The target is the Mu-like prophage protein gp16 from Brevibacillus: MIERKQLAVLHIAKKDLSLVDDVYRQILQQEAGVSSSRDLSLDGFRKVMKRLEQLGYKGGAKPKQTSSKTKDPNAIVGPWQAQKIRQLFDELGWHEADRQQGFTKKMIGKPWAQTRSEANKIIEGLKAMLKRQKMGGGKNEQPSEYRK

The starting design is a 93-residue minibinder: SLAEEVLRQLEKIAEELKNTPGDEYEDMADIVEEVIEKHKGNYKDALEALDELKMFIYMILVGSSTEDDFMEEVYSRLNIIFNMLISVIKKNQ

Modelled complex:
Amino acid sequence: MIERKQLAVLHIAKKDLSLVDDVYRQILQQEAGVSSSRDLSLDGFRKVMKRLEQLGYKGGAKPKQTSSKTKDPNAIVGPWQAQKIRQLFDELGWHEADRQQGFTKKMIGKPWAQTRSEANKIIEGLKAMLKRQKMGGGKNEQPSEYRK
Amino acid sequence: SLAEEVLRQLEKIAEELKNTPGDEYEDMADIVEEVIEKHKGNYKDALEALDELKMFIYMILVGSSTEDDFMEEVYSRLNIIFNMLISVIKKNQ
Repeated sequence: MIERKQLAVLHIAKKDLSLVDDVYRQILQQEAGVSSSRDLSLDGFRKVMKRLEQLGYKGGAKPKQTSSKTKDPNAIVGPWQAQKIRQLFDELGWHEADRQQGFTKKMIGKPWAQTRSEANKIIEGLKAMLKRQKMGGGKNEQPSEYRK
Repeated sequence: SLAEEVLRQLEKIAEELKNTPGDEYEDMADIVEEVIEKHKGNYKDALEALDELKMFIYMILVGSSTEDDFMEEVYSRLNIIFNMLISVIKKNQ
């Protein structure tokens, strides 16, 4: 049985290749003898990923590790970064995807942070927003509002 | 109760996922069912499972070059449910 991170990579690859579900399940059957991604063994996962890469998927599980550290700015968003972004959205009370996408689009020009560099920009922006929310609520008096 | 509303909304999401063709939605439904089962036993275990589900969906949304309006809607609803469940846990402390 494979982990949820590996399932997520498969679903990312399916979407990036624009595979209709029947075609994707045919790949599962041909490479691993299963009809659903959740039934893949680790060996089956490796075979399916290899086939998806042969079909043009370039993202792979974690980037090729071409950087000496985990700090490759073009790598797919890490689990810790994704968790942090979700936590910060929740703390701000921004539960709607439209609100999250609006902020994200304003910060990085697209509705979701896809790379580690983009995710870092979002994290820092959200921390700043959270600080302003907490500080602004107790600071403003009416006369000072006209100070520009 | 708020706990019953959490369960009701999770069950609704599971039904919608099961009725939407796609291997990814089957996997999401499977995880929602896990959250539902844990919610019947331990709210903190359900919260952890729900956090993992939110992570799973968010990774797909951020990693993919194609848009998925349904998955985005499910993600939004799960965020709301997550905060409701936090409130349930706080009220039981």

The site centers on a positively charged target helix running through R4, H11 and K15. Binder helix 2 sets acidic side chains against it and against target R25 and R38, while helix 3 covers target A8 with F56, M59 and I60. The following binder loop meets target K15 and D16.

All structures and binding effects described here come from a structure prediction model, with none measured in the laboratory. Mutations are always in the binder, and each design starts from the running best.

## Arginine at 82

What does F82R do in helix 4?

It is predicted to be harmless. Neither the aromatic ring nor the charged arginine keeps a steady contact with the target, which may explain the indifference, although the binder's placement shifts. The starting design remains the running best.

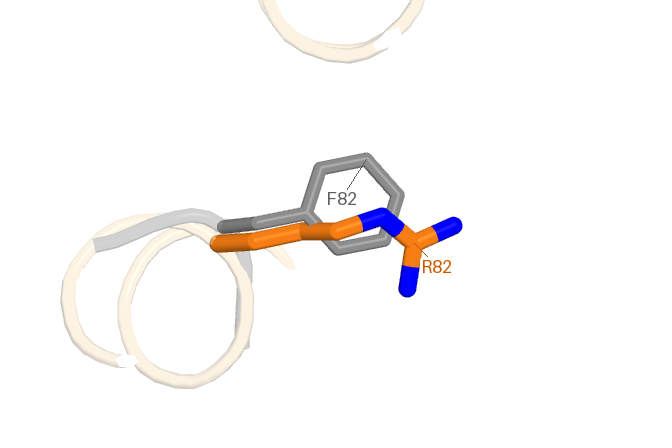
F82R is shown with the old binder laid onto the new pose, the old side chain gray and the new orange; target residues, blue in close-ups, are too distant to appear here. Only one of the repeated predictions is pictured each time, with dashes for its possible hydrogen bonds; only those that persist from model to model count as bonds in the text.

## Positions 55 and 58

How does helix 3 respond to M55N+Y58F?

The pair is expected to help. Binder Y58 lay against target W112, but the binder now shifts, and F58 rests on target P79, W80 and Q83. Binder L61 and Y75 also reach target P79, and binder S76 hydrogen-bonds to the backbone of target V77. Binder M55 had no steady partner, and N55 only grazes target R86.

Removing the tyrosine hydroxyl plausibly suits the nonpolar proline and tryptophan surface, but neither mutation is tested alone. Both are carried forward in the new running best.

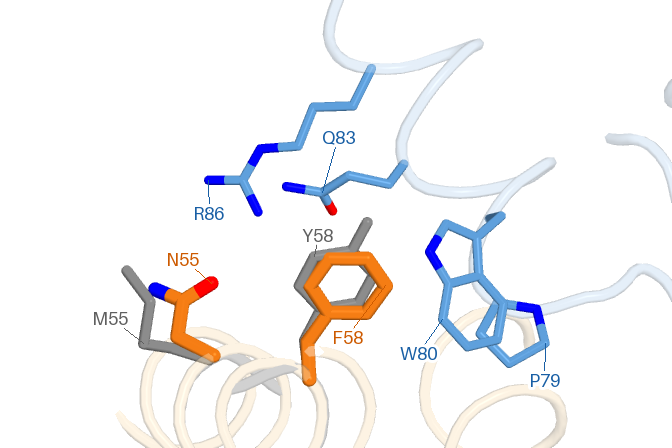
M55N+Y58F appears beside target P79, W80, Q83 and R86, with the old binder laid onto the new pose.

## Positions 27 and 63

What follows from D27Q+G63K, in helices 2 and 3?

This design is far less likely to bind, by the model, and is dropped. Binder D27 touched target L7 and hydrogen-bonded to target H11, while binder G63 brushed target I12 and D16. The variant cannot be placed reliably, so its contacts are unknown. Losing an acid beside a basic surface could be responsible, as could crowding a lysine into glycine's space.

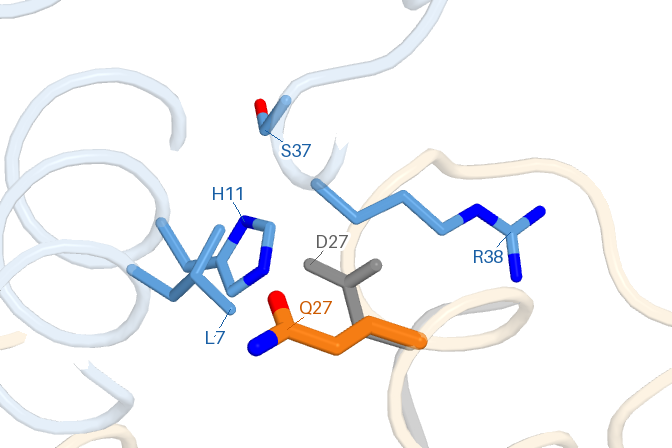
D27Q is laid onto the earlier design's pose, near target L7, H11, S37 and R38.

## Acids in the loop

What happens with S65D+T66E, between helices 3 and 4?

The pair is predicted to destabilize the complex and is not kept. Binder D65 retains the backbone hydrogen bond to target D16 but loses serine's side-chain bond. Binder E66 leans on target K15, whose backbone the threonine had hydrogen-bonded. The binder shifts, parting its D51 from target R86 and its F58 from target Q83. Repulsion between the added acids and target D16 is a plausible cause.

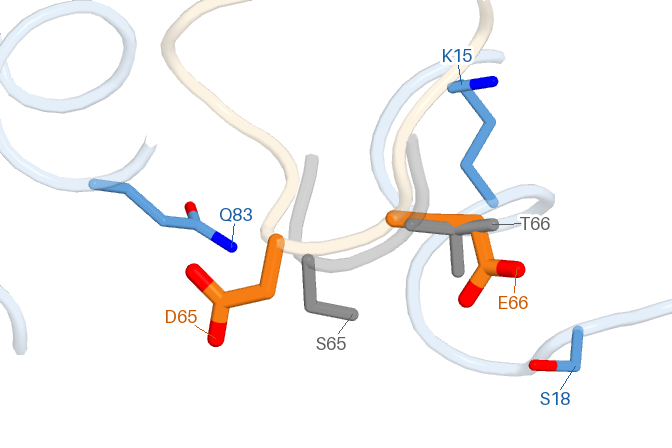
S65D+T66E is drawn with target K15, S18 and Q83, the old binder overlaid on the new pose.

## Tryptophan at 79

How does N79W fare in helix 4?

It is computed to be strongly favorable. Binder N79 touched only target A82, whereas W79 spreads across target V77, A82, I85 and A113. Binder L61 and E72 also gain contact with target W80. The broad indole ring probably buries a hydrophobic patch that the small, polar asparagine left exposed. N79W joins M55N+Y58F in the running best.

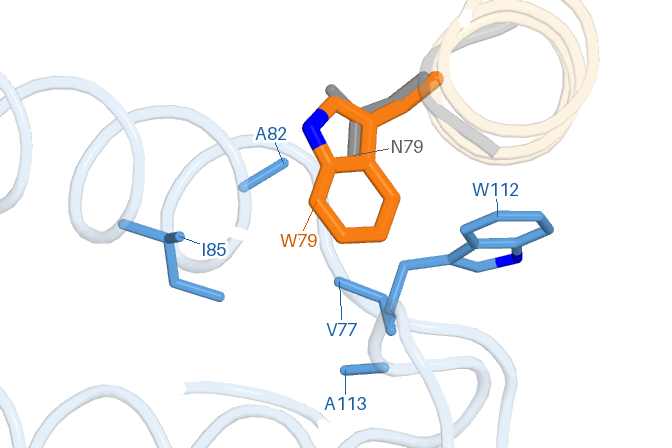
N79W is shown among target V77, A82, I85, W112 and A113.

## Tryptophan at 68

And what of D68W, in the loop?

No real change is predicted, so it is set aside. Binder W68 still lies against target K15 but cannot form aspartate's salt bridge. Salt bridges from binder E24 to target K15 and binder D27 to target R38 also disappear. A new backbone hydrogen bond from binder E67 to target K15 may partly compensate.

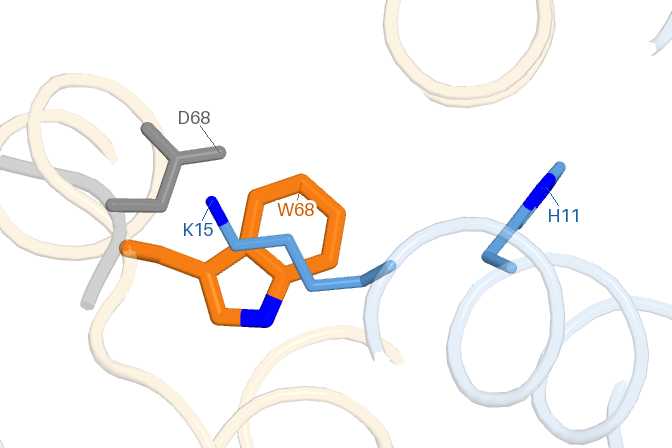
D68W appears with target H11 and K15.

## Asparagine at 86

Does I86N, a polar substitution in helix 4, matter?

It is computed to be neutral and is not kept. Binder I86 skimmed target A97 and Q101. The asparagine settles against target A97, while binder K90 loses its hydrogen bond to target Q101, so a small gain and loss may cancel.

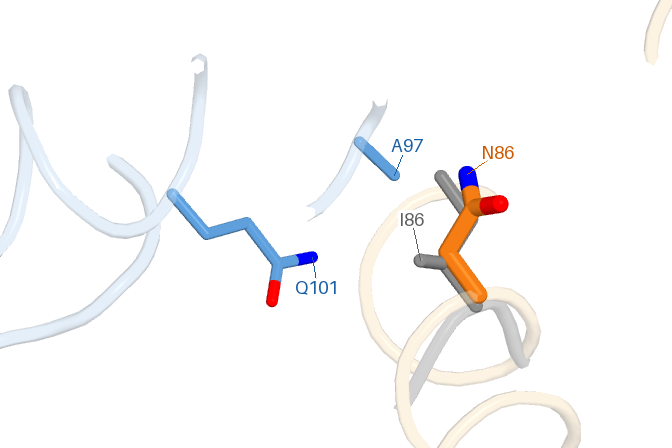
I86N is drawn beside target A97 and Q101.

## Glycine at 66

What if T66G removes a loop side chain?

This is expected neither to help nor to hurt. In the running best, binder T66 only grazes target K15, so there is probably little to lose. The glycine has no steady contact, and binder D68 stops packing against target K15. The threonine stays.

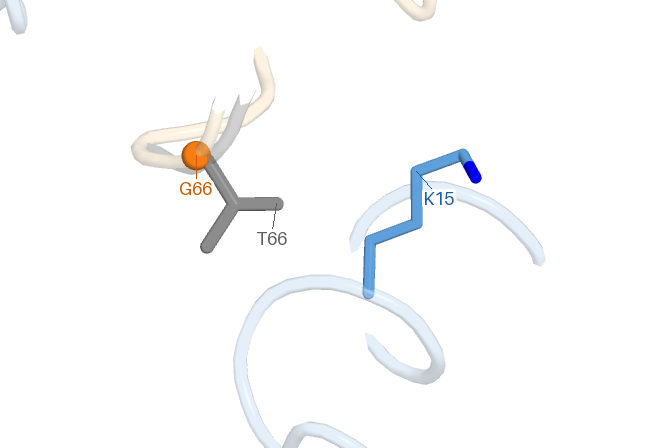
T66G is shown near target K15.

## Leucine at 52

What is the effect of E52L in helix 3?

The mutation is predicted to be harmless, though it is not adopted. Binder E52 formed a salt bridge with target R4, which leucine scarcely reaches. That bridge seems dispensable by itself, perhaps because binder E34 pairs with the same arginine.

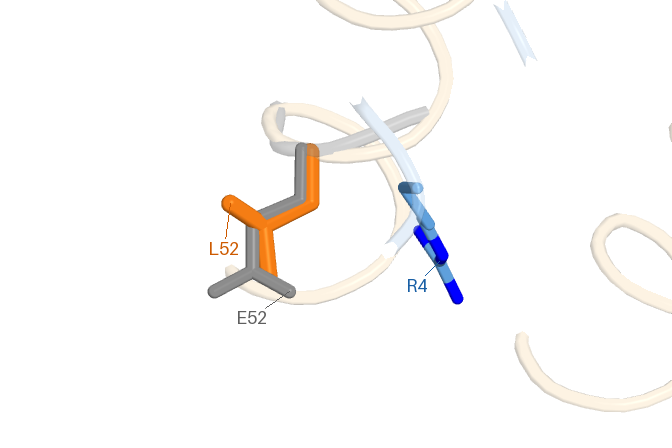
E52L appears next to target R4.

## Lysine at 75

How does Y75K in helix 4 turn out?

It is expected to hurt greatly and is discarded. Binder Y75 lay on target P79 and hydrogen-bonded to target Q83, while lysine holds no steady contact. The binder shifts: its D23 gains contact with target H11, but its E26 and D27 lose salt bridges to target R38, as does its D51 to target R86. A flexible, charged chain is probably a poor substitute for a flat ring against proline.

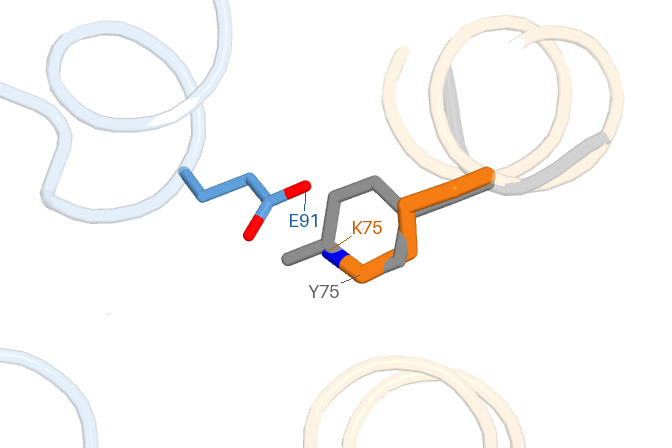
Y75K is drawn with target E91, the old binder laid onto the new pose.

## Positions 55 and 65

What comes of N55H+S65R, in helix 3 and the loop?

The design is about as likely to bind as before, by the model, and the running best stands. Binder H55 loses asparagine's faint contact with target R86. Binder R65 keeps the backbone hydrogen bond to target D16 and lies along target D16 and K62. Serine's side-chain bond vanishes here too, suggesting that added negative charge was the larger problem in S65D+T66E.

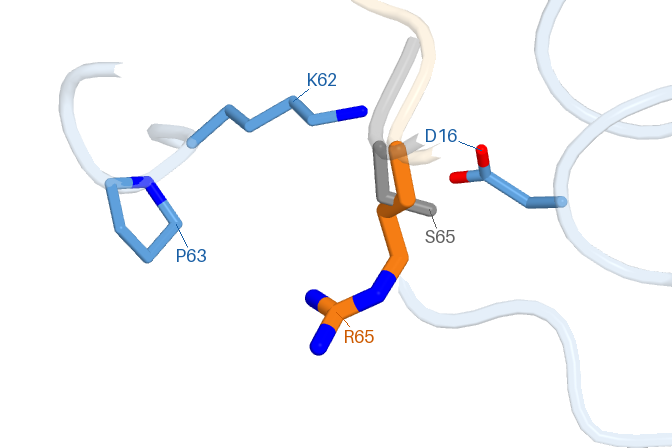
S65R is shown with target D16, K62 and P63.

## Positions 31 and 69

Does I31M+D69E, in helices 2 and 4, make a difference?

The pair is computed to be neutral, and neither mutation is kept. Binder M31 rests on target R4 as isoleucine did, and neither acid at binder position 69 steadily engages the target. Both swaps preserve side-chain character, which likely explains the result.

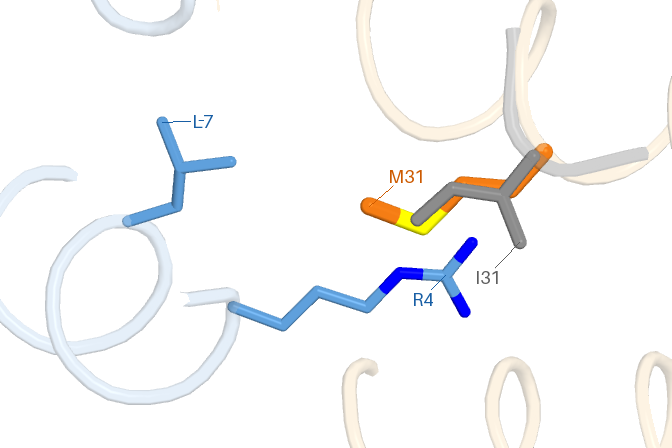
I31M appears beside target R4 and L7.

## Phenylalanine at 30

How does helix 2 take D30F?

It is predicted to be harmless but is not carried forward. Binder F30 keeps aspartate's packing against target R38 without the salt bridge, and binder D27 also loses its bridge to that arginine. Some helix 3 packing goes too. A ring can sit well against arginine, and new links from binder E26 to target S36 and binder E67 to target K69 may offset the losses.

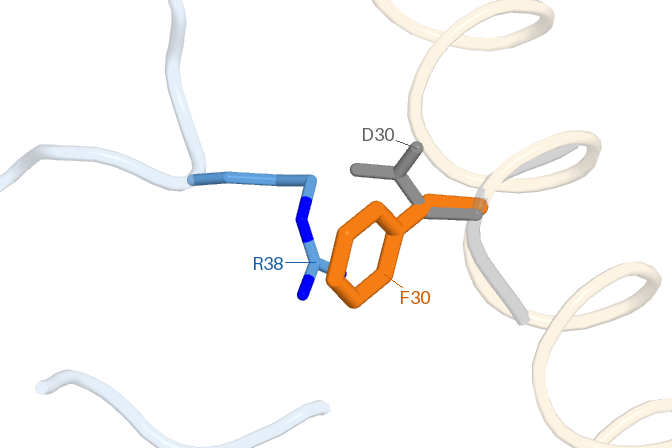
D30F is drawn with target R38.

## Positions 23 and 75

What about D23E+Y75F, in helices 2 and 4?

The complex is predicted to be about equally stable, leaving the running best unchanged. The longer binder E23 keeps aspartate's partners and adds target H11, R25 and S36, while binder E26 loses its salt bridge to target R38. Binder F75 rests on target P79 and Q83 without tyrosine's hydrogen bond. Taken with Y75K, this suggests the ring matters more than the hydroxyl, although D23E could mask a cost.

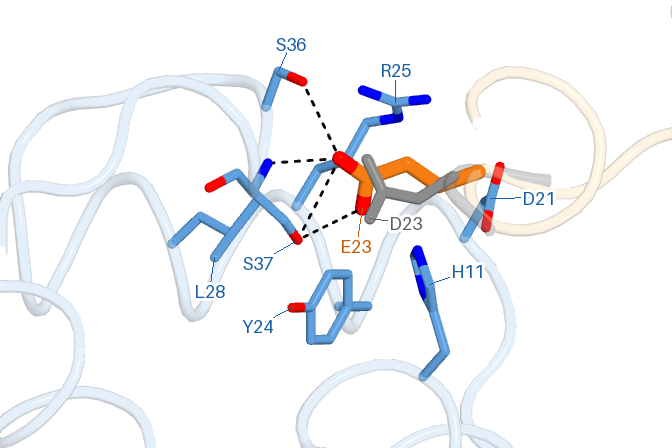
D23E is shown among target H11, D21, Y24, R25, S36 and S37.

## Positions 30 and 52

What does D30Q+E52A do in helices 2 and 3?

It is computed to be highly unfavorable and is dropped. Binder D30 and E52 formed salt bridges with target R38 and R4 respectively, and the model finds no reliable placement for the variant. Each acid was replaced harmlessly before, so the cause may be losing both together, or these particular replacements. The contacts cannot settle which.

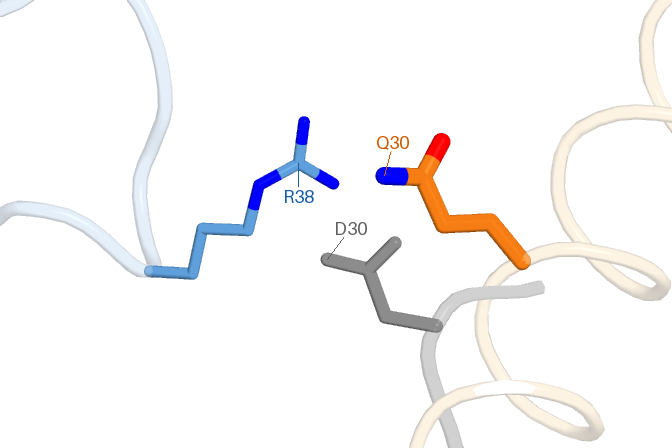
D30Q is laid onto the earlier design's pose beside target R38.

## What the target wants

The overall best design carries M55N+Y58F+N79W. By the model, it is far more likely to bind than the start, and its interface is confidently predicted.

Its sequence is: SLAEEVLRQLEKIAEELKNTPGDEYEDMADIVEEVIEKHKGNYKDALEALDELKNFIFMILVGSSTEDDFMEEVYSRLWIIFNMLISVIKKNQ

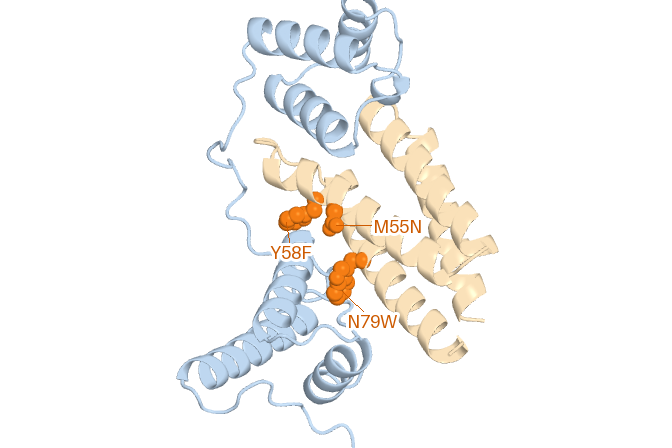
The final complex shows the target in pale blue and the binder in pale orange, with side chains that differ from the start as orange spheres.

The predictions favor aromatic side chains around the target helix that begins at P79. The clearest case is tryptophan at binder position 79, covering target V77, A82, I85 and A113. Binder position 75 appears to need a ring, either tyrosine or phenylalanine, and binder F58, introduced together with N55, lies on target P79 and W80.

Across the rest of the site, the favored design keeps hydrophobic binder F56, M59 and I60 over target A8, with binder acids facing target R4, K14, K15, R25 and R38. Several of those acids can be replaced singly, and binder positions 66, 82 and 86 also tolerate change. The predictions argue against lysine at binder position 75, paired loop acids near target D16, and the acid-removing combinations D27Q+G63K and D30Q+E52A.